Mutations at the interface of an antibody Fv with a bacterial cyclase

The target is a cyclase from a Verrucomicrobiota bacterium.

Target sequence: MTHLAAALKQRQKGDQSIMYILIRHKVTDFAKWKSVYHEHLPARQKAGLKEVHLLRNTENPNEVILLFSVEDLDKAQAFAASDDLRQAMQRAGVSDKPDVYFLE

Starting Fv, numbered sequentially along each chain: VH: QVQLQQSGPRLVRPSQTLSLTCAISGDSIKGRVYQWSWIRQSPSRGLEWLGRTFNVSPEENKYAVSVESRITVNPDTSRNQFTLQLNSVTPEDTALYYCARGEFLFYYSDPFDYWGQGTLVTVSS VL: QSALTQPASVSGSPGQSITISCTGTSSDVGRQGIYHWYQQHPDKAPKVLLYEVSKRASGVSSRFSGSKSGNTASLTISGLQAEDQADYHCQSIDSKGKEVFGGGTKLTVL

Predicted complex (target, then binder):
């Protein structure tokens, strides 16, 4: 058992209570956003993020709410800070600061 | 409460490498992503962001254009700290150096909410 | 030269209101509409004053308010007090994800 294996075991213990991420943001055009979101699926899969719900506000259909399950908190955190995600959100027309909740 | 404590030399000779360390104590909000940044301040240039790292993704580091050829910022998760290395310094690198934390999600940058005490570094012969 | 432009200095008398501006100098900075403000007293680290244009950090007096019009953010201090004499810095992020500070504004209370 290497130092890496010990570090991963310790991290999993410390973060086992985070199982979901909820995100709310607005987009300029839902159809455009959805197309980019679909194309970005491989990046989310690599980050261990699985879509549980994709929802739209009935009073503002360009407000999107996403619930993801989290397989690996380290990978999800790296994805959240990634330049790839920055570029995808810019292409998709995300138009306000996301609200983000880490949930168990 | 989160606290940032800096250490490192206060005098560096031209052409040498400036090395500073920022030790982190206290708990951060679970699950959130934080950038760990170095910021310097001089009378002529004010506050100047130099660069940042992340504990889980140092490949996502970014640096200010003005120093990007000479700078490295590295996390050290085993010691709960991060470091600045600035190579080939000149007197123009004389400044008060701060480390700082800010939440960083989806490339929306929160303000730097915790700062180190500052280290005045002089570069001279 | 910073991509965020602030006046170098501003002055006012106790009880007056003053405003400090922070303008993005290119389409690359301030485009997300997110600006933060820091207050810095001598020999101390900056501390968050306002974030996301107009939200006050915990413990910050309602005398401090913020607004934005186009690519210019404004910090307004009403009822100016001697303790408000400090440096004020604005901050944003550019389109490549790099943080940018303004040049700073020295406020003198007369």
């Amino acid at each position: 058992m290497t130092h890496l294996a010990a570090a991963l075991k310790q991290r999993q213990k410390g973060d086992q209570s985070i199982m979901y991420i909820l995100i709310r943001h607005k987009v300029t055009d839902f159809a455009k956003w959805k197309s980019v979101y679909h194309e970005h699926l491989p990046a989310r899969q690599k980050a261990g993020l699985k879509e549980v719900h994709l929802l739209r506000n009935t009073e503002n259909p360009n407000e999107v709410i996403l619930l993801f399950s989290v397989e690996d908190l380290d990978k999800a955190q790296a994805f959240a800070a990634s330049d790839d995600l920055r570029q995808a959100m810019q292409r998709a027309g995300v138009s306000d600061k996301p609200d983000v909740y880490f949930l168990e | 409460q989160v606290q940032l404590q800096q250490s490192g030399p206060r005098l560096v000779r031209p052409s040498q490498t400036l090395s500073l360390t920022c030790a982190i104590s206290g708990d951060s909000i679970k699950g959130r992503v934080y950038q760990w940044s170095w910021i310097r301040q001089s009378p002529s240039r004010g506050l100047e962001w130099l660069g940042r790292t992340f504990n889980v993704s140092p490949e996502e580091n970014k640096y200010a254009v003005s120093v990007e050829s000479r700078i490295t910022v590295n996390p050290d998760t085993s010691r709960n700290q991060f470091t600045l290395q600035l190579n080939s310094v000149t007197p123009e690198d004389t400044a008060l150096y701060y480390c700082a934390r800010g939440e960083f999600l989806f490339y929306y940058s929160d303000p730097f909410d915790y700062w180190g005490q500052g280290t005045l570094v002089t570069v001279s012969s | 030269q910073s991509a965020l432009t602030q006046p170098a200095s501003v002055s006012g008398s106790p009880g007056q209101s003053i405003t400090i501006s922070c303008t993005g100098t290119s389409s690359d900075v301030g485009r997300q509409g997110i600006y933060h403000w820091y207050q810095q007293h001598p020999d101390k680290a900056p501390k968050v004053l306002l974030y996301e244009v107009s939200k006050r950090a915990s413990g910050v007096s309602s005398r401090f308010s913020g607004s934005k019009s186009g690519n210019t953010a404004s910090l307004t201090i009403s009822g100016l007090q001697a303790e408000d004499q400090a440096d004020y810095h604005c901050q944003s992020i550019d389109s490549k994800g790099k943080e940018v500070f303004g040049g700073g504004t020295k406020l003198t209370v007369l």

All structures and effects described here come from computation, not from experiment.

(1) In our computational screen, heavy-chain K30R/F54N/Y107H is predicted to weaken binding. Heavy-chain N54 loses the phenylalanine's contact with target A81. Heavy-chain H107 gains hydrogen bonds to the target backbone but, of the tyrosine's packing against target A81, S82, D83 and R86, keeps only the last. Reduced aromatic cover around target A81 may explain the decline.

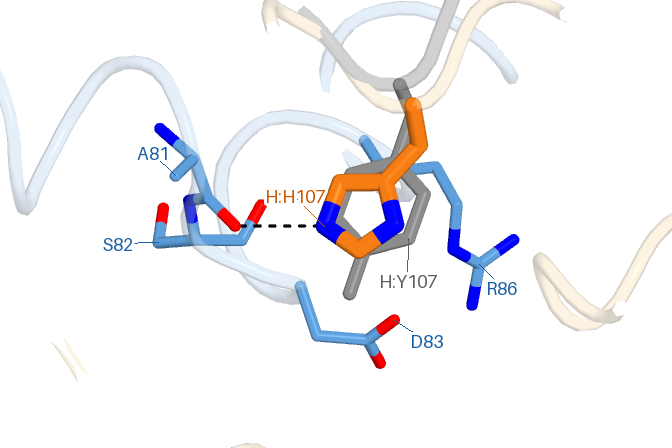
Heavy-chain Y107H beside target A81, S82, D83 and R86, with the old side chain gray, the new one orange and target residues blue. Each close-up shows one of several predicted models, with close polar atoms joined by dashes; the text goes by what most predictions agree on, which may be fewer bonds.

(2) Carrying heavy-chain F104M/F106W and light-chain E52Q, the modelled complex appears far less stable than with the parent sequence. No reliable pose emerges, so only the old contacts offer clues. Tryptophan may overfill the hydrophobic site of heavy-chain F106, lined by target I23, A80, L85, M89, P98 and V100, while glutamine cannot retain the salt bridge to target K97.

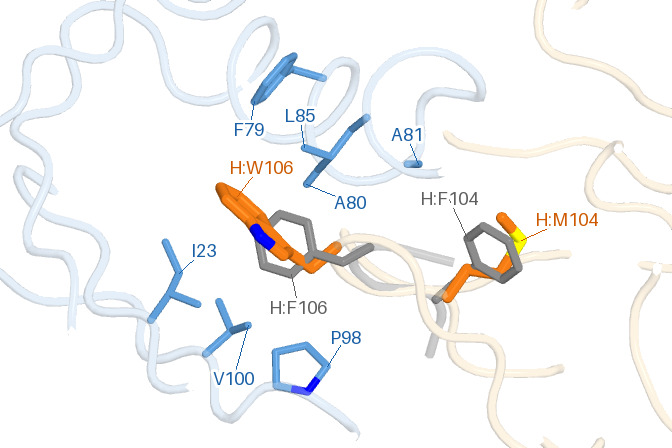
Heavy-chain F104M/F106W with target I23, A80, A81, L85, P98 and V100.

(3) Following heavy-chain K30M/F54M/L105W, predicted binding is greatly reduced. Heavy-chain M54 still meets target A81, but the tryptophan keeps only one of the leucine's partners, target F102, and loses V100. Heavy-chain G31 and R32 also lose their hydrogen bonds to the target, suggesting that the mutations unsettle CDR-H1.

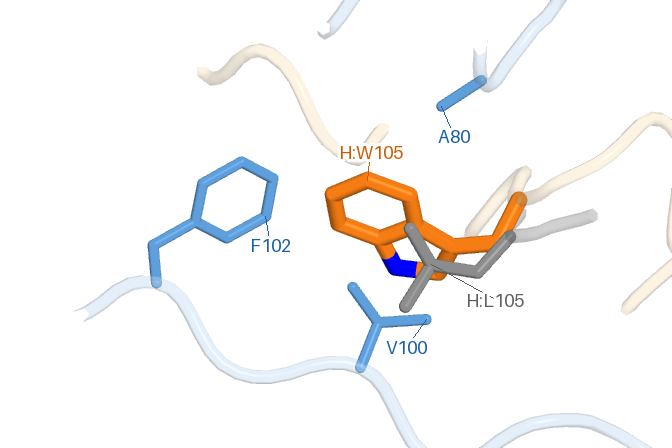
Heavy-chain L105W with target A80, V100 and F102.

(4) According to the prediction, the heavy-chain V33I/F106L candidate binds better than the parent sequence, which it replaces. Isoleucine rests against target Q77 as valine did. Leucine retains target A80, M89 and P98 but gives up the phenylalanine's other contacts. Neighbouring heavy-chain Y107, Y108 and S109 gain hydrogen bonds to target A81, V94 and K97, respectively, so the smaller side chain may let CDR-H3 settle more favorably.

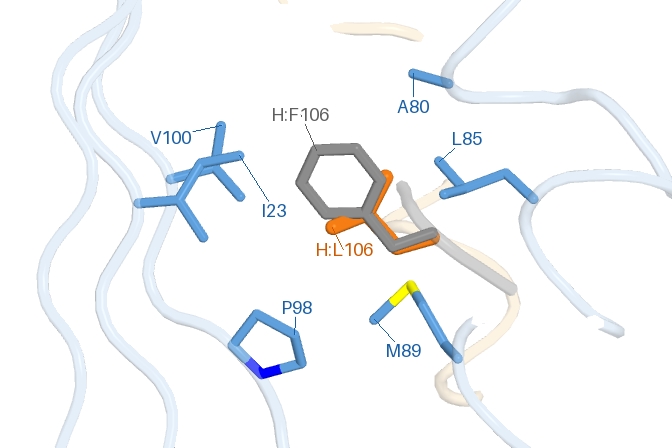
Heavy-chain F106L among target I23, A80, L85, M89, P98 and V100.

(5) Against the target, the heavy-chain G31N/L106F candidate is predicted to perform worse than the parent sequence. Phenylalanine recovers its broader contacts, but heavy-chain S109 loses its hydrogen bond to target K97. The asparagine touches target F102 and lacks the glycine's backbone bond to target Q77. Filling the hydrophobic site apparently does not offset these losses.

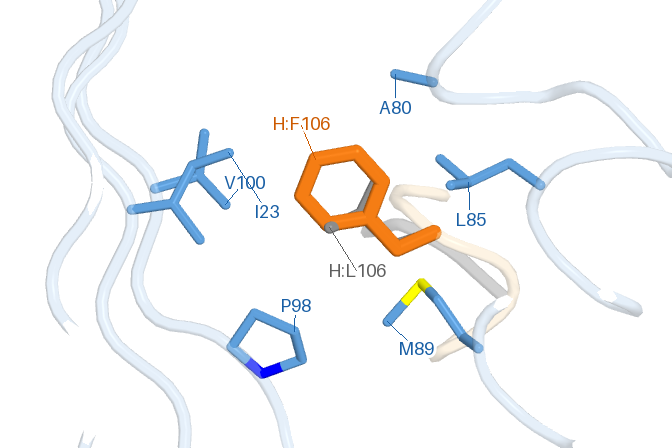
Heavy-chain L106F among target I23, A80, L85, M89, P98 and V100.

(6) In our screen, heavy-chain S57M/F104V/D110Q is predicted to weaken binding severely. The original residues contact target A78, A81 and K97, respectively, but the candidate cannot be placed with confidence. Crowding at the target helix, loss of aromatic packing and removal of a salt bridge are all plausible causes.

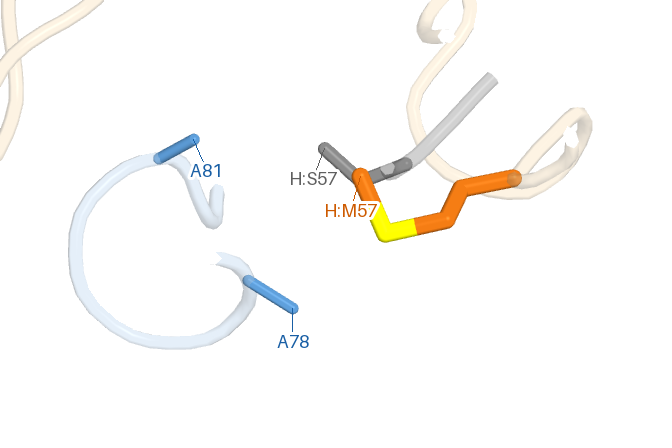
Heavy-chain S57M with target A78 and A81.

(7) With heavy-chain E60F/D110L, the modelled complex appears much less stable than with the parent sequence. Both new side chains find packing partners, but the hydrogen bond to the backbone of target D83 and the salt bridge to target K97 disappear, and the pose shifts. Nonpolar contact seems a poor substitute for these polar links.

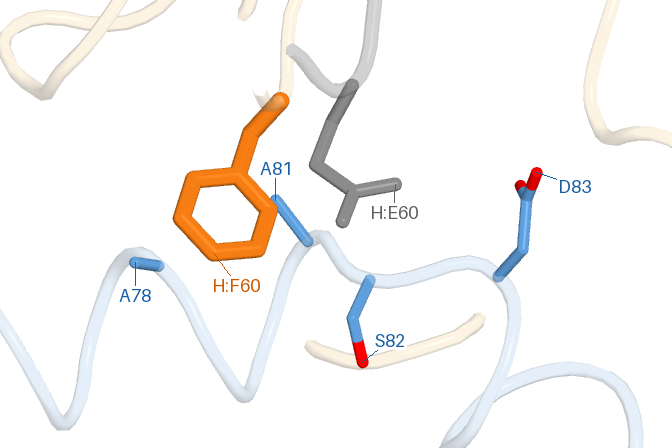
Heavy-chain E60F with target A78, A81, S82 and D83.

(8) Following heavy-chain G31Y/L105I and light-chain R31Y, predicted binding is enhanced, and all three mutations enter the parent sequence. Heavy-chain Y31 keeps the backbone bond to target Q77 and adds packing against target F102. Heavy-chain I105 contacts target K97 instead of V100. Light-chain Y31 hydrogen-bonds to target Q90, whereas arginine had no stable partner. Either tyrosine may help by extending the interface.

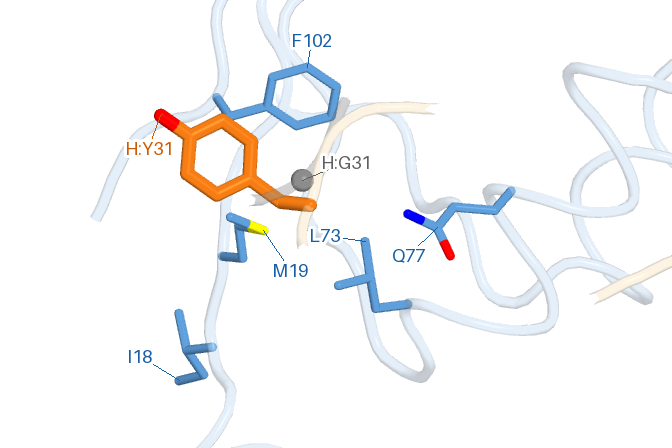
Heavy-chain G31Y with target M19, L73, Q77 and F102.

(9) According to the prediction, the candidate with heavy-chain L106M/Y108F and light-chain K96E binds about as well as the parent sequence, which is retained. Methionine additionally reaches target I23 and L85, and the glutamate's backbone bonds to target R86. Phenylalanine preserves the tyrosine's packing but loses its hydrogen bond to target V94. Gains and losses may cancel.

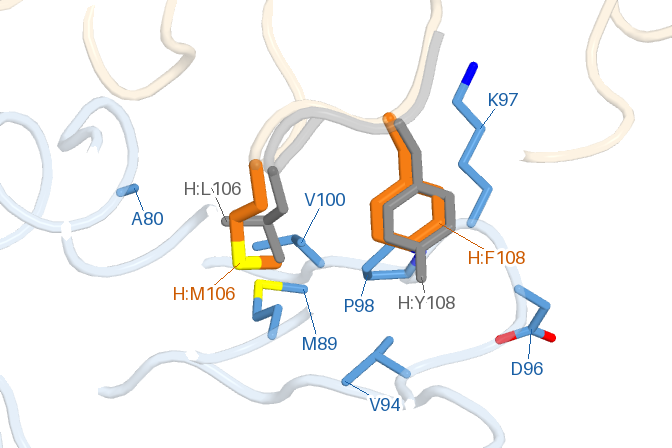
Heavy-chain L106M/Y108F with target A80, M89, V94, D96, K97 and P98.

(10) Against the target, heavy-chain L106I/Y107L is expected to perform far worse than the parent sequence. Isoleucine exchanges target A80 for L85 and V100. Heavy-chain L107 keeps only target R86, losing the tyrosine's contacts along target A81 to D83, and CDR-H1 loses its backbone bonds to target Q77. Either the altered branching or the missing ring could be responsible.

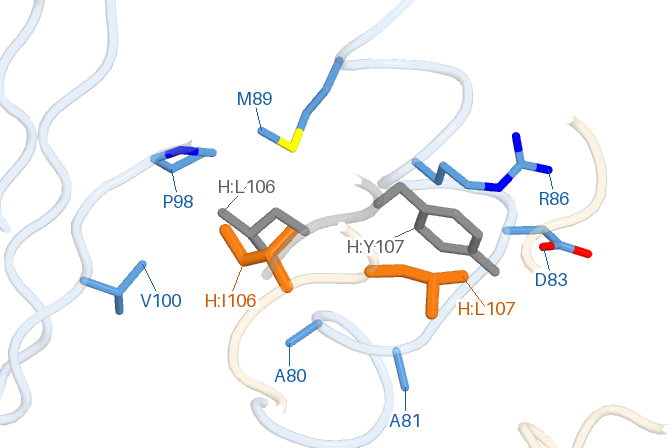
Heavy-chain L106I/Y107L with target A80, A81, D83, R86, M89 and V100.

(11) In our screen, heavy-chain F54L/S109R is predicted to weaken binding sharply. Leucine only grazes target A81, where phenylalanine packed, and arginine loses the serine's backbone bond to target K97. A smaller side chain may struggle to reach the alanine, and a positive charge probably sits poorly beside the lysine.

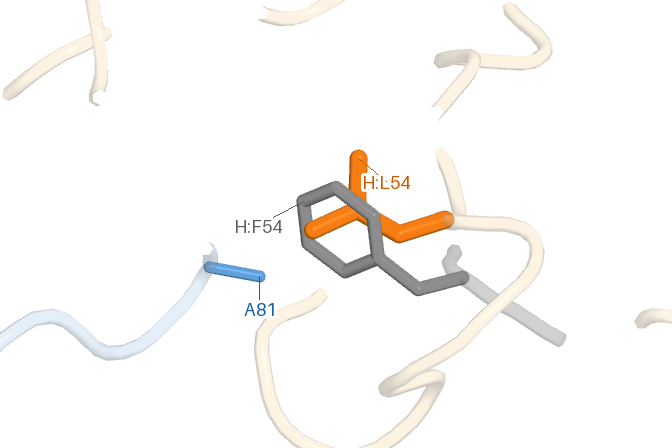
Heavy-chain F54L with target A81.

(12) Carrying heavy-chain E60A and light-chain K96D, the modelled complex appears far less stable than with the parent sequence. Alanine loses contact with target S82 and the hydrogen bond to target D83. The aspartate forms a salt bridge with target R86 but also approaches target D83, where repulsion may offset that gain.

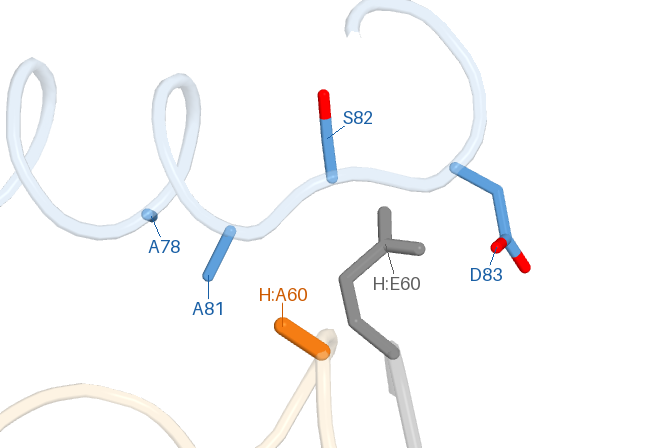
Heavy-chain E60A with target A78, A81, S82 and D83.

(13) Following heavy-chain Y108W and light-chain S95Y, computed binding is enhanced, and this candidate becomes the parent sequence. Tryptophan gives up target M89 and the hydrogen bond to target V94, but lies along the whole target loop from V94 to P98. Light-chain Y95 keeps its backbone bonds to target R86 and Q90 and now packs against the latter. Broader aromatic surfaces plausibly account for the gain.

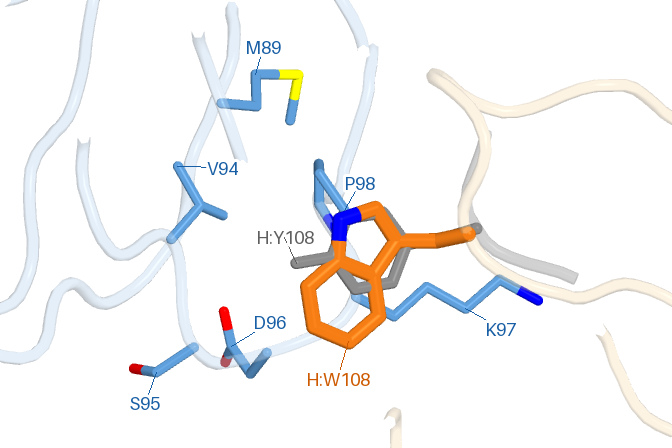
Heavy-chain Y108W with target M89 and V94 to P98.

(14) According to the prediction, the candidate with heavy-chain R32I/I105M and light-chain Y95D binds far worse than the parent sequence. Isoleucine and methionine both add packing, but heavy-chain Y31 loses target M19, L73 and Q77, perhaps displaced by its new neighbour. The aspartate also gives up the tyrosine's contacts with target Q90.

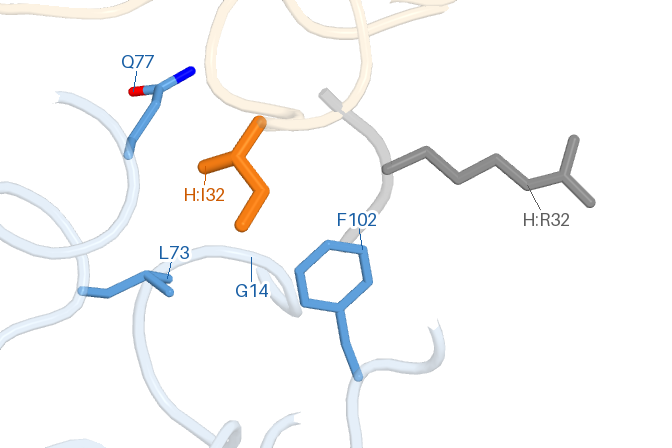
Heavy-chain R32I with target L73, Q77 and F102, the old binder superimposed on the new pose.

(15) Against the target, heavy-chain F54M/Y107W/D110Q is predicted to perform worse than the parent sequence. Methionine maintains contact with target A81, and tryptophan adds hydrogen bonds to the backbone of target A80 and S82. However, the salt bridge to target K97 is lost, the pose shifts and heavy-chain Y31 sheds contacts, which together may outweigh the additions.

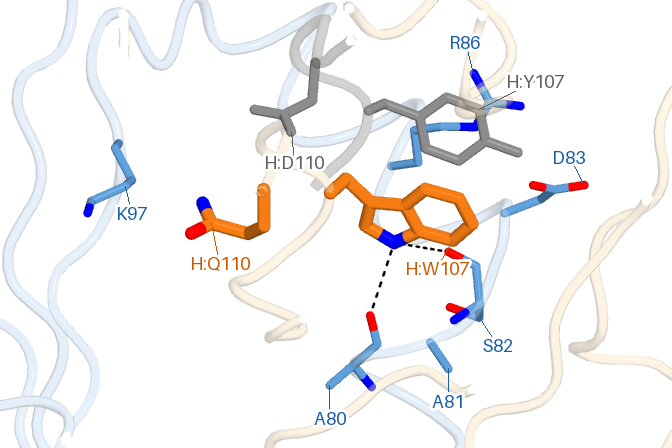
Heavy-chain Y107W/D110Q with target A80, A81, S82, R86 and K97.

The best design is candidate 13, which is predicted to bind far better than the starting Fv and has a confidently modelled interface. It carries heavy-chain G31Y/V33I/L105I/F106L/Y108W and light-chain R31Y/S95Y.

Final sequence: VH: QVQLQQSGPRLVRPSQTLSLTCAISGDSIKYRIYQWSWIRQSPSRGLEWLGRTFNVSPEENKYAVSVESRITVNPDTSRNQFTLQLNSVTPEDTALYYCARGEFILYWSDPFDYWGQGTLVTVSS VL: QSALTQPASVSGSPGQSITISCTGTSSDVGYQGIYHWYQQHPDKAPKVLLYEVSKRASGVSSRFSGSKSGNTASLTISGLQAEDQADYHCQSIDYKGKEVFGGGTKLTVL

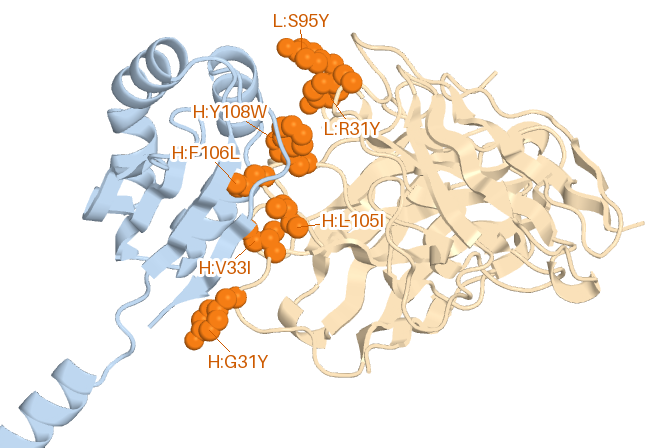
The final complex, with the target pale blue, the binder pale orange and side chains that differ from the start as orange spheres.

Because the mutations come in groups, preferences at single positions remain inferences. The predictions favor an interface centred on CDR-H3, with leucine, or possibly methionine, at heavy-chain 106 against target A80, M89, P98 and V100. Beside it, they favor tyrosine at heavy-chain 107 against target R86 and a large aromatic at heavy-chain 108 along target V94 to P98. Phenylalanines at heavy-chain 54 and 104 cover target A81, while tyrosines at heavy-chain 31 and light-chain 31 and 95 extend the interface toward target F102 and Q90.

The predictions also favor keeping the acidic partners: heavy-chain D110 and light-chain E52 for target K97, and heavy-chain E60 for the backbone of target D83. They argue against neutralizing these acids, shrinking the aromatics around target A81, or adding local packing at the expense of the backbone hydrogen bonds from heavy-chain 31 and 109 to target Q77 and K97.